# Tuning a minibinder against gentisate 1,2-dioxygenase

The target was gentisate 1,2-dioxygenase from the Rhizobium/Agrobacterium group.

Target sequence: MDHVDGTVSSYLAMKASLTNLTNRPSKVWTAASLDALRQNLRHTAEDVLGLTHGSSHEDAELFDGMALEYQWIRCAEEMGMHSHSWWHLFFVISGEVRIRLEGGNERLLQSGDVAFVPPGALHGFRNDDPSIDVVMYSLTNKAELARIGQFGTVVPIAVE

Starting binder: SLTLVEQVRKAFDVLKERHKDDKEVQKQLEELEKKLLEIAKEHEEDKDPYMAAFLQLPNGDRYLIIFRNKKLRLFEIVDN

Predicted starting complex, target first:
Amino acid sequence: MDHVDGTVSSYLAMKASLTNLTNRPSKVWTAASLDALRQNLRHTAEDVLGLTHGSSHEDAELFDGMALEYQWIRCAEEMGMHSHSWWHLFFVISGEVRIRLEGGNERLLQSGDVAFVPPGALHGFRNDDPSIDVVMYSLTNKAELARIGQFGTVVPIAVE
Amino acid sequence: SLTLVEQVRKAFDVLKERHKDDKEVQKQLEELEKKLLEIAKEHEEDKDPYMAAFLQLPNGDRYLIIFRNKKLRLFEIVDN
């Protein structure tokens, strides 16, 4: 039974397509313009901005399977414990945030601190400051995982 | 406590039971188990071994296996 109808493209068309994947232009996001956007969105449910090459969903990948996000945690709020298939590198830009990790481990993070959360690891954040938002960047591999069909939240299965 | 190899076997025992009625998935699980056991044996003597494996089965089900801090964790990946 024929289950595969292969396609053929000219070598030049294929080469041009691969070249276009590598021609991402340089891009700059300034702290001032990101802060202005955050302030305008502070009254909404939004708490994350994707740093992208355009406005479409396909532009969410920054490069090489990576997505870069600018996110905040409002004063006296928290991000609940959760886990997912992608990893995070969190970079604290301003404010102080308590990262909550597996096993009841907590650490206070300050501006300039970096936290790595591997795939599947439970994590959350708590902002105890009554008046100051926490701002972080987050680098993830969620774009790569989406491309290969492995993007998602994770549900533990008991192994006993 | 169990070794990395023993924990990999237990994880695949769980997966085989979850998919006991699907012959194509069973065949793939046997092949994946063999590969992960070879890796586990190669690294069993490491001081602090780490393993992460993303599995996609023929029926479309997806799993993540993480071994860290001497403990294997098995996850199902669900749509977000």
């Amino acid at each position: 039974m024929d289950h595969v109808d292969g396609t053929v493209s000219s070598y030049l068309a294929m080469k041009a397509s691969l070249t276009n994947l590598t021609n991402r232009p340089s891009k700059v996001w300034t702290a001032a313009s990101l802060d202005a956007l955050r302030q305008n969105l502070r009254h909404t449910a939004e708490d994350v901005l994707g740093l992208t090459h355009g406005s479409s969903h396909e532009d969410a990948e920054l490069f090489d399977g990576m997505a870069l996000e600018y996110q905040w945690i409002r004063c006296a709020e928290e991000m609940g414990m959760h886990s997912h298939s992608w990893w995070h590198l969190f970079f604290v830009i301003s404010g102080e945030v308590r990262i909550r990790l597996e096993g009841g481990n907590e650490r206070l993070l300050q501006s300039g601190d970096v936290a790595f959360v591997p795939p599947g690891a439970l994590h959350g954040f708590r902002n105890d400051d009554p008046s100051i938002d926490v701002v972080m960047y987050s680098l993830t591999n969620k774009a790569e995982l989406a491309r290969i069909g492995q993007f998602g939240t994770v549900v533990p299965i008991a192994v006993e | 406590s169990l070794t990395l190899v023993e924990q990999v076997r237990k994880a695949f025992d769980v997966l085989k039971e979850r998919h006991k009625d699907d012959k194509e998935v069973q065949k793939q699980l046997e092949e994946l188990e063999k590969k992960l056991l070879e890796i586990a044996k190669e690294h069993e003597e490491d001081k602090d071994p780490y393993m992460a494996a993303f599995l996609q089965l023929p029926n479309g089900d997806r799993y993540l296996i993480i071994f860290r801090n001497k403990k294997l964790r098995l996850f199902e990946i669900v749509d977000n």

The structures here were computed, not measured, and every effect on binding is a prediction drawn from them.

## The paired strand and nearby helix

The first variant combined I66V and V78S, and its predicted affinity was lower than that of the starting design, which stayed the baseline. Binder Val78 had paired backbones with target Thr153 and rested against Thr153 and Val155, while binder Ile66 grazed target Pro119. The variant could not be placed reliably. Serine may suit strand packing less well than valine, but either change could have been responsible.

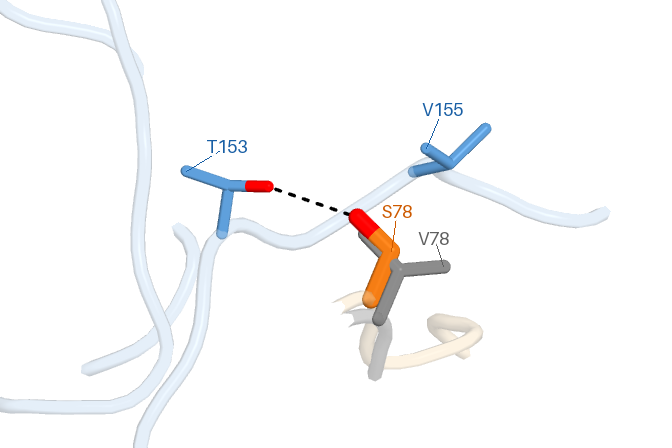
V78S beside target Thr153 and Val155, with the old side chain gray, the new one orange and target residues blue. Each close-up shows one of several predicted models, with close polar atoms joined by dashes; some don't hold up in repeat predictions, and the text doesn't count them.

K10A with R18M left predicted affinity about the same, and neither was kept. Alanine gave up binder Lys10's hydrogen bond to the backbone of target Glu160, while methionine leaned on target Ile157 as arginine had. That hydrogen bond seemed dispensable.

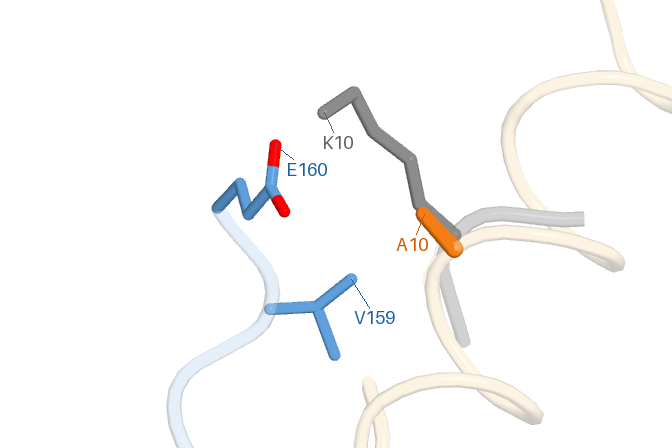
K10A near target Val159 and Glu160.

## The sheet facing the target's loops

R62I was predicted to destabilize the complex and was dropped. Binder Arg62 had hydrogen-bonded to the backbone of target Gly149 and Phe151. An isoleucine side chain cannot make those bonds, a likely explanation, although the variant's position was uncertain.

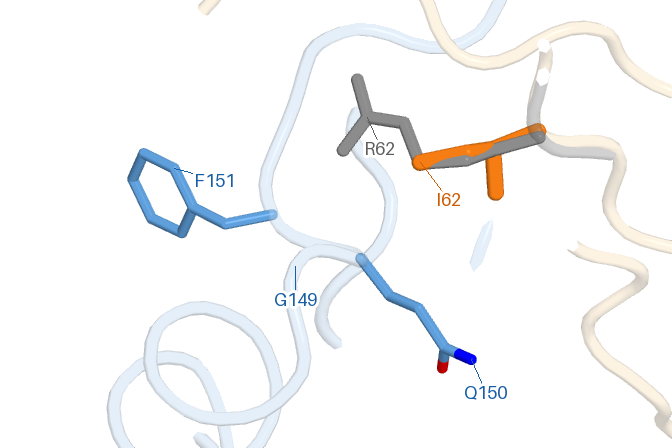
R62I beside target Gly149, Gln150 and Phe151.

Together, Q7A, K10R and R62N lowered predicted affinity, so the baseline stood. No dependable binding arrangement emerged. Binder Gln7 had made no consistent contact and Lys10 had seemed replaceable, which cast suspicion on position 62. Asparagine can donate hydrogen bonds but may be too short to reach the target loop.

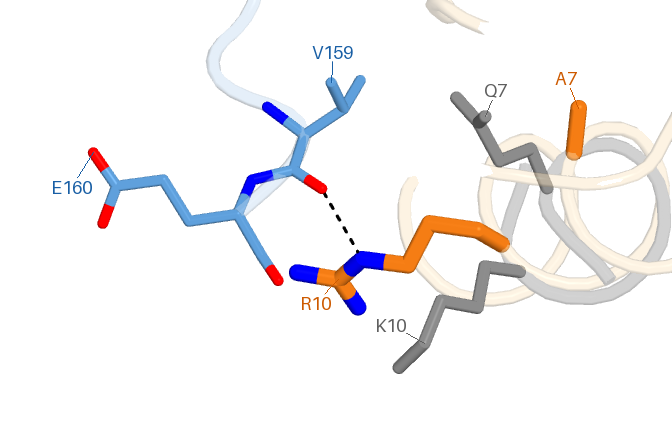
K10R and Q7A, with target Val159 and Glu160.

With L64V, predicted affinity was lower, and the change was discarded. Binder Leu64 had only brushed target Pro119, Gly120 and Val154. The variant's contacts were unclear, but a shorter side chain would presumably fill that space even less.

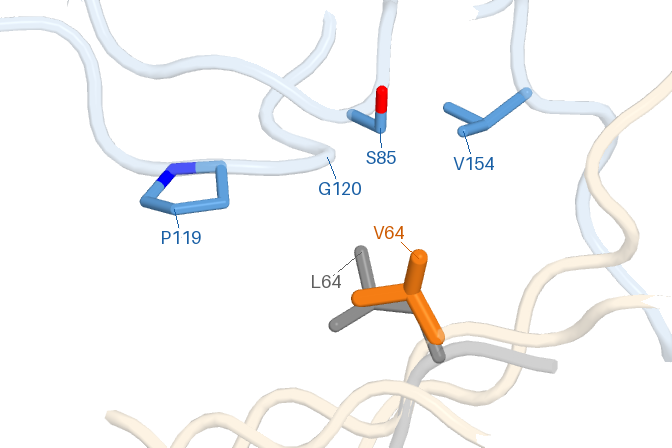
L64V among target Ser85, Pro119, Gly120 and Val154.

F54H was predicted to destabilize the complex and was not kept. Binder Phe54 had lain against target Leu145 and Gln150. Histidine's smaller, more polar ring may cover that patch poorly, though there was no trustworthy placement to confirm it.

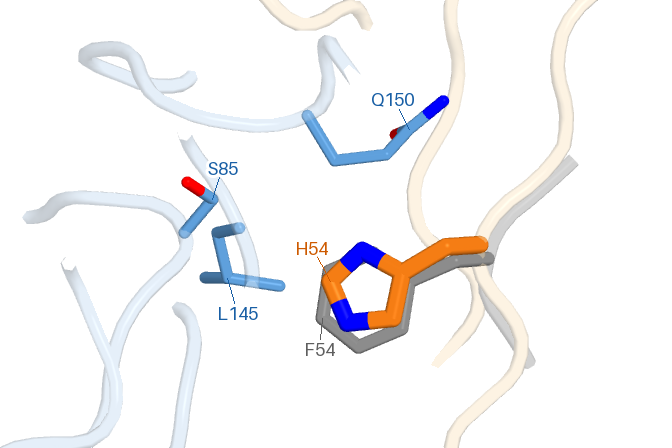
F54H near target Ser85, Leu145 and Gln150.

L64M gave much higher predicted affinity and became the baseline. Where leucine had made only glancing contact, binder Met64 settled against target Ser85 and Pro119. Its longer, flexible, unbranched side chain probably reached a surface that leucine and valine could not. The gain came despite the loss of binder Lys10's hydrogen bond to target Glu160.

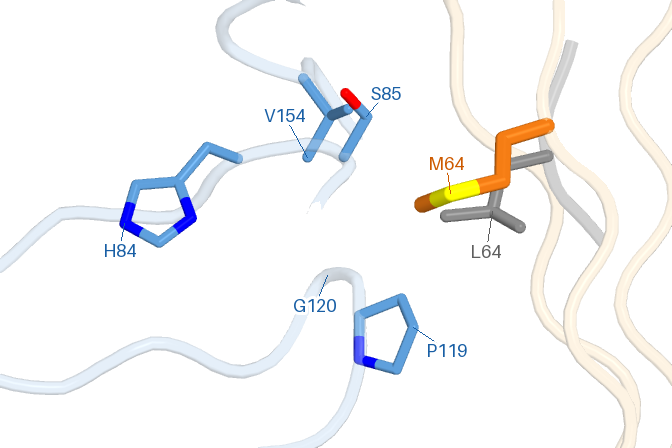
L64M with target His84, Ser85, Pro119, Gly120 and Val154.

The pair F54Y and E76Q was predicted to stabilize the complex, and both were carried forward. Binder Tyr54 kept the contacts with target Leu145 and Gln150 and added a hydrogen bond to the backbone of Ser85, which binder Ile77 now touched too. Binder Gln76 held its backbone pairing with target Val155 but no longer rested on Ile157. A full-sized ring with an added hydroxyl plausibly helped, although neither change was tested alone.

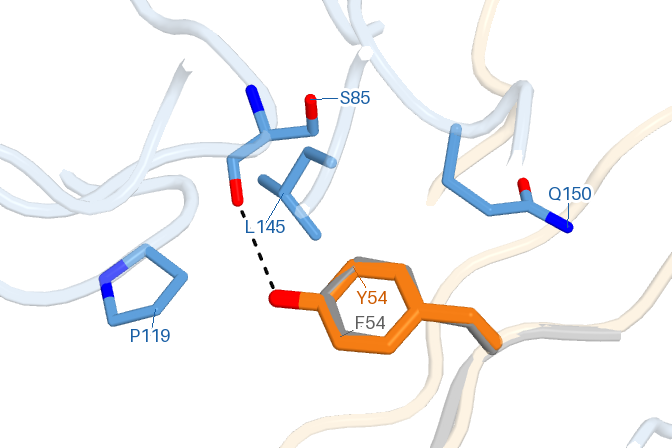
F54Y with target Ser85, Pro119, Leu145 and Gln150.

Predicted affinity was higher with A52V, Q56K and I66T, and all three joined the baseline. Binder Val52 met target Pro119, where alanine had made no steady contact, while Thr66 eased away from that proline. Binder Lys56 only skimmed target Gln150, and binder Arg68 gained a salt bridge to target Glu102. The shifted packing and the new charge pair may both have contributed, but no single change could take the credit.

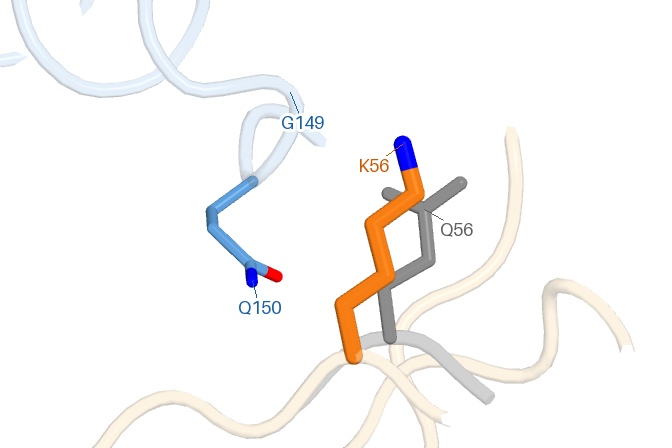
Q56K near target Gly149 and Gln150.

Combining M64I and I77L lowered predicted affinity, leaving the baseline in place. Binder Ile64 still met target Ser85 but lost Pro119, and binder Leu77 traded target Gly152 for Val154. Binder Arg62 also lost its hydrogen bond to target Phe151, and new packing by binder Gln76 and Asn80 evidently did not compensate. The result fit a need for methionine's reach, without isolating it.

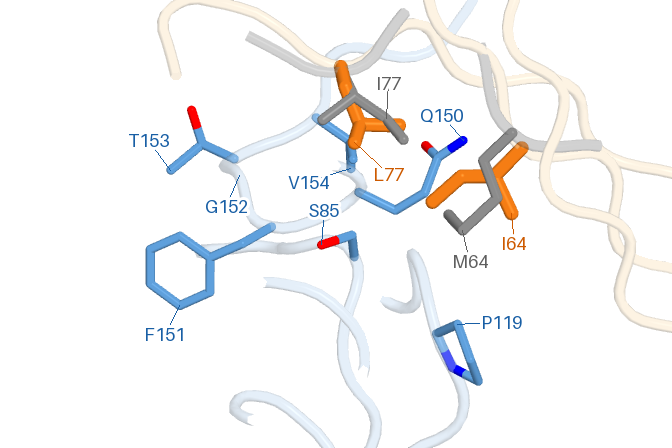
I77L and M64I amid target residues including Ser85, Pro119, Gly152 and Val154.

## Along the target's last strand and tail

L2R plus K10E made little difference to predicted affinity and was not adopted. Binder Arg2 formed a salt bridge with target Glu160, while binder Glu10 put a negative charge near that same glutamate. Attraction and repulsion may have cancelled, or charge at this end of the chain may matter little.

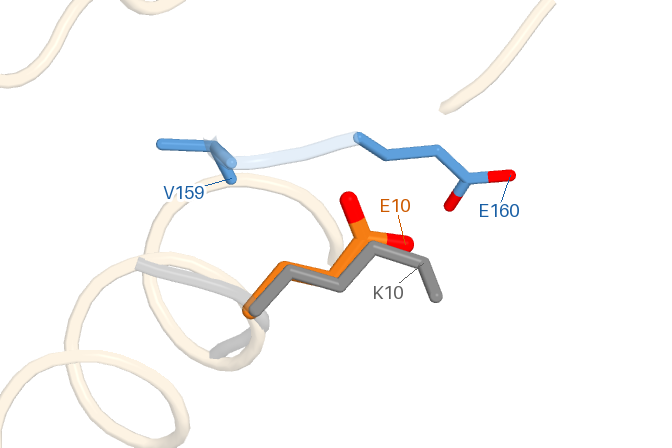
K10E beside target Val159 and Glu160.

V14Y and L72W were predicted to destabilize the complex greatly, and both were dropped. The original residues had only grazed the target's tail. Binder Tyr14 now pressed on target Ile157 and Ala158, and binder Trp72 lay against target Ala158 and Glu160, pairing backbones with the latter. These added contacts did not explain the loss, though the bulky rings might have strained the binder's own fold.

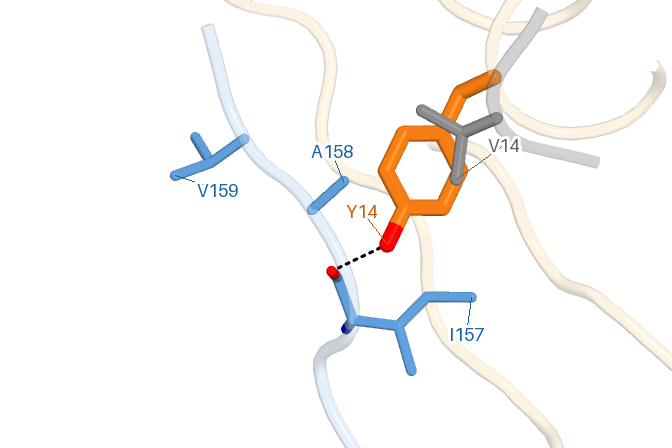
V14Y next to target Ile157, Ala158 and Val159.

On its own, F75V gave lower predicted affinity, so phenylalanine stayed. Binder Val75 retained contact with target Val154, Val155 and Pro156 but no longer reached Gly120. The larger ring probably served to bridge the target's strand and the neighboring loop.

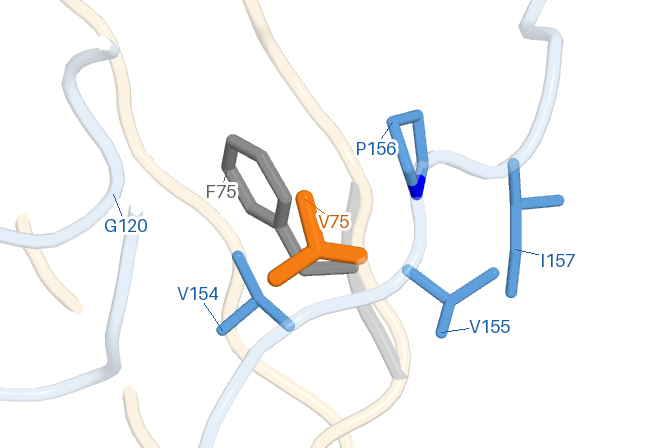
F75V with target Gly120 and Val154 through Ile157.

For Y54R, F75V and N80A together, predicted affinity was far lower, and the baseline held. This variant had no credible position on the target. It removed the rings of binder Tyr54 and Phe75, along with the lightly engaged Asn80. The drop exceeded that of F75V alone, and losing tyrosine's packing and hydrogen bond was a plausible reason.

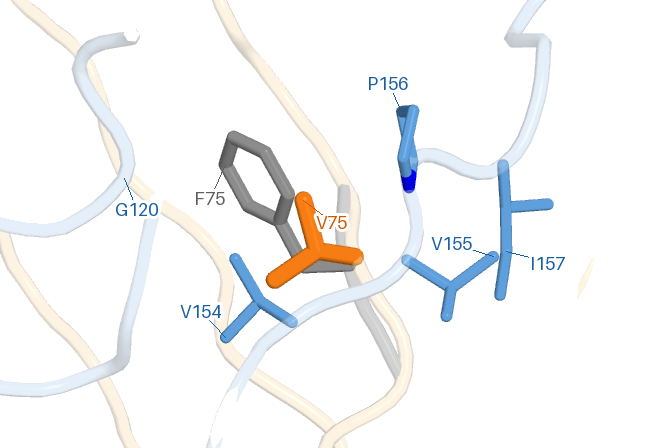
F75V, with the variant laid onto the earlier design's pose, beside target Gly120 and Val154 through Ile157.

L55R with L74A was predicted to destabilize the complex and was set aside. Binder Ala74 preserved the backbone hydrogen bond to target Ile157 but lost leucine's packing against Ile157 and Val159. Binder Leu15 and Ala11 picked up contacts with those residues, apparently without making up the difference. Binder position 55 stayed at the fringe of target Gln150, so the lost packing was the more visible cause, though arginine could also have disturbed the fold.

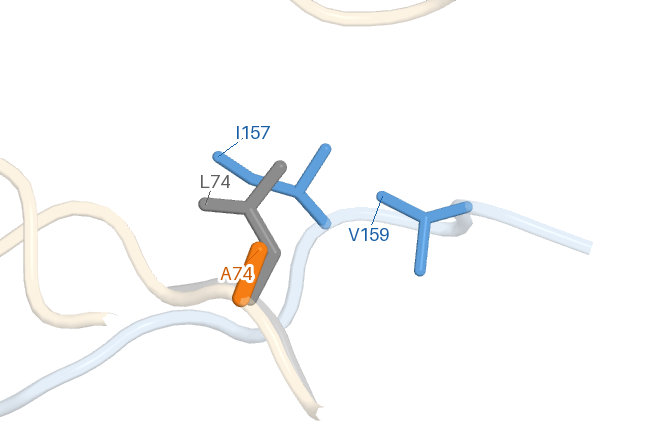
L74A beside target Ile157 and Val159.

After R18K, predicted affinity was essentially unchanged, and the baseline was retained. Binder Arg18 had rested on target Ile157, whereas lysine made no lasting contact. That touch from the helix probably contributed little.

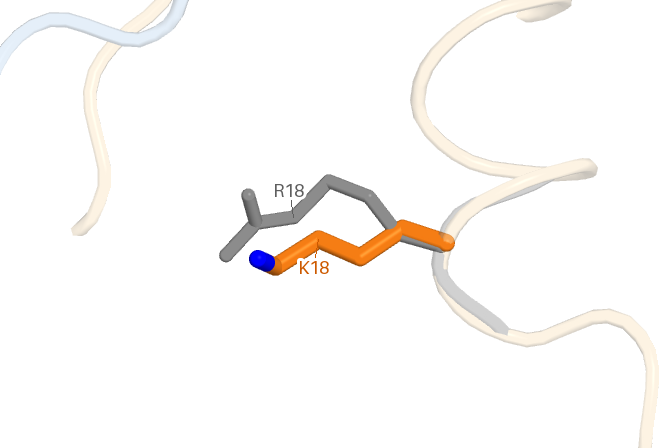
R18K, with the old binder laid onto the new pose and no target residue near enough to draw.

## The interface as a whole

The best design overall carried A52V, F54Y, Q56K, L64M, I66T and E76Q, and its predicted affinity was much higher than that of the start.

Final binder: SLTLVEQVRKAFDVLKERHKDDKEVQKQLEELEKKLLEIAKEHEEDKDPYMVAYLKLPNGDRYMITFRNKKLRLFQIVDN

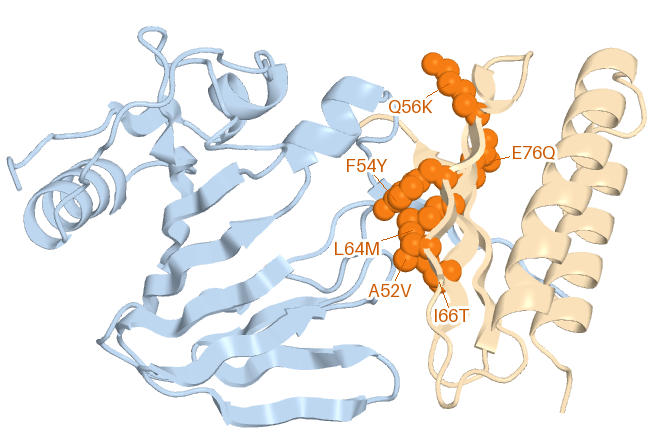
The final complex, with the target pale blue, the binder pale orange and side chains that differ from the start as orange spheres.

The predictions favor a binder strand whose backbone, at positions 74, 76 and 78, pairs with target Ile157, Val155 and Thr153. They also favor hydrophobic side chains along it: a ring at 75 and probably leucine at 74 and valine at 78.

Facing the target's loops, the clearest preferences are a long, flexible methionine at binder position 64, reaching target Ser85 and Pro119, and an arginine at 62, bonding to the target's backbone. Tyrosine at binder position 54, valine at 52, and salt bridges from binder Arg68 and Arg73 to target Glu102 complete the modeled interface, though their separate contributions were not isolated.

The models argue against branched residues at binder position 64, giving up Arg62, shrinking the rings at 54 or 75, and adding bulky aromatics at 14 and 72 together. They show little to gain from rearranging charges around target Glu160.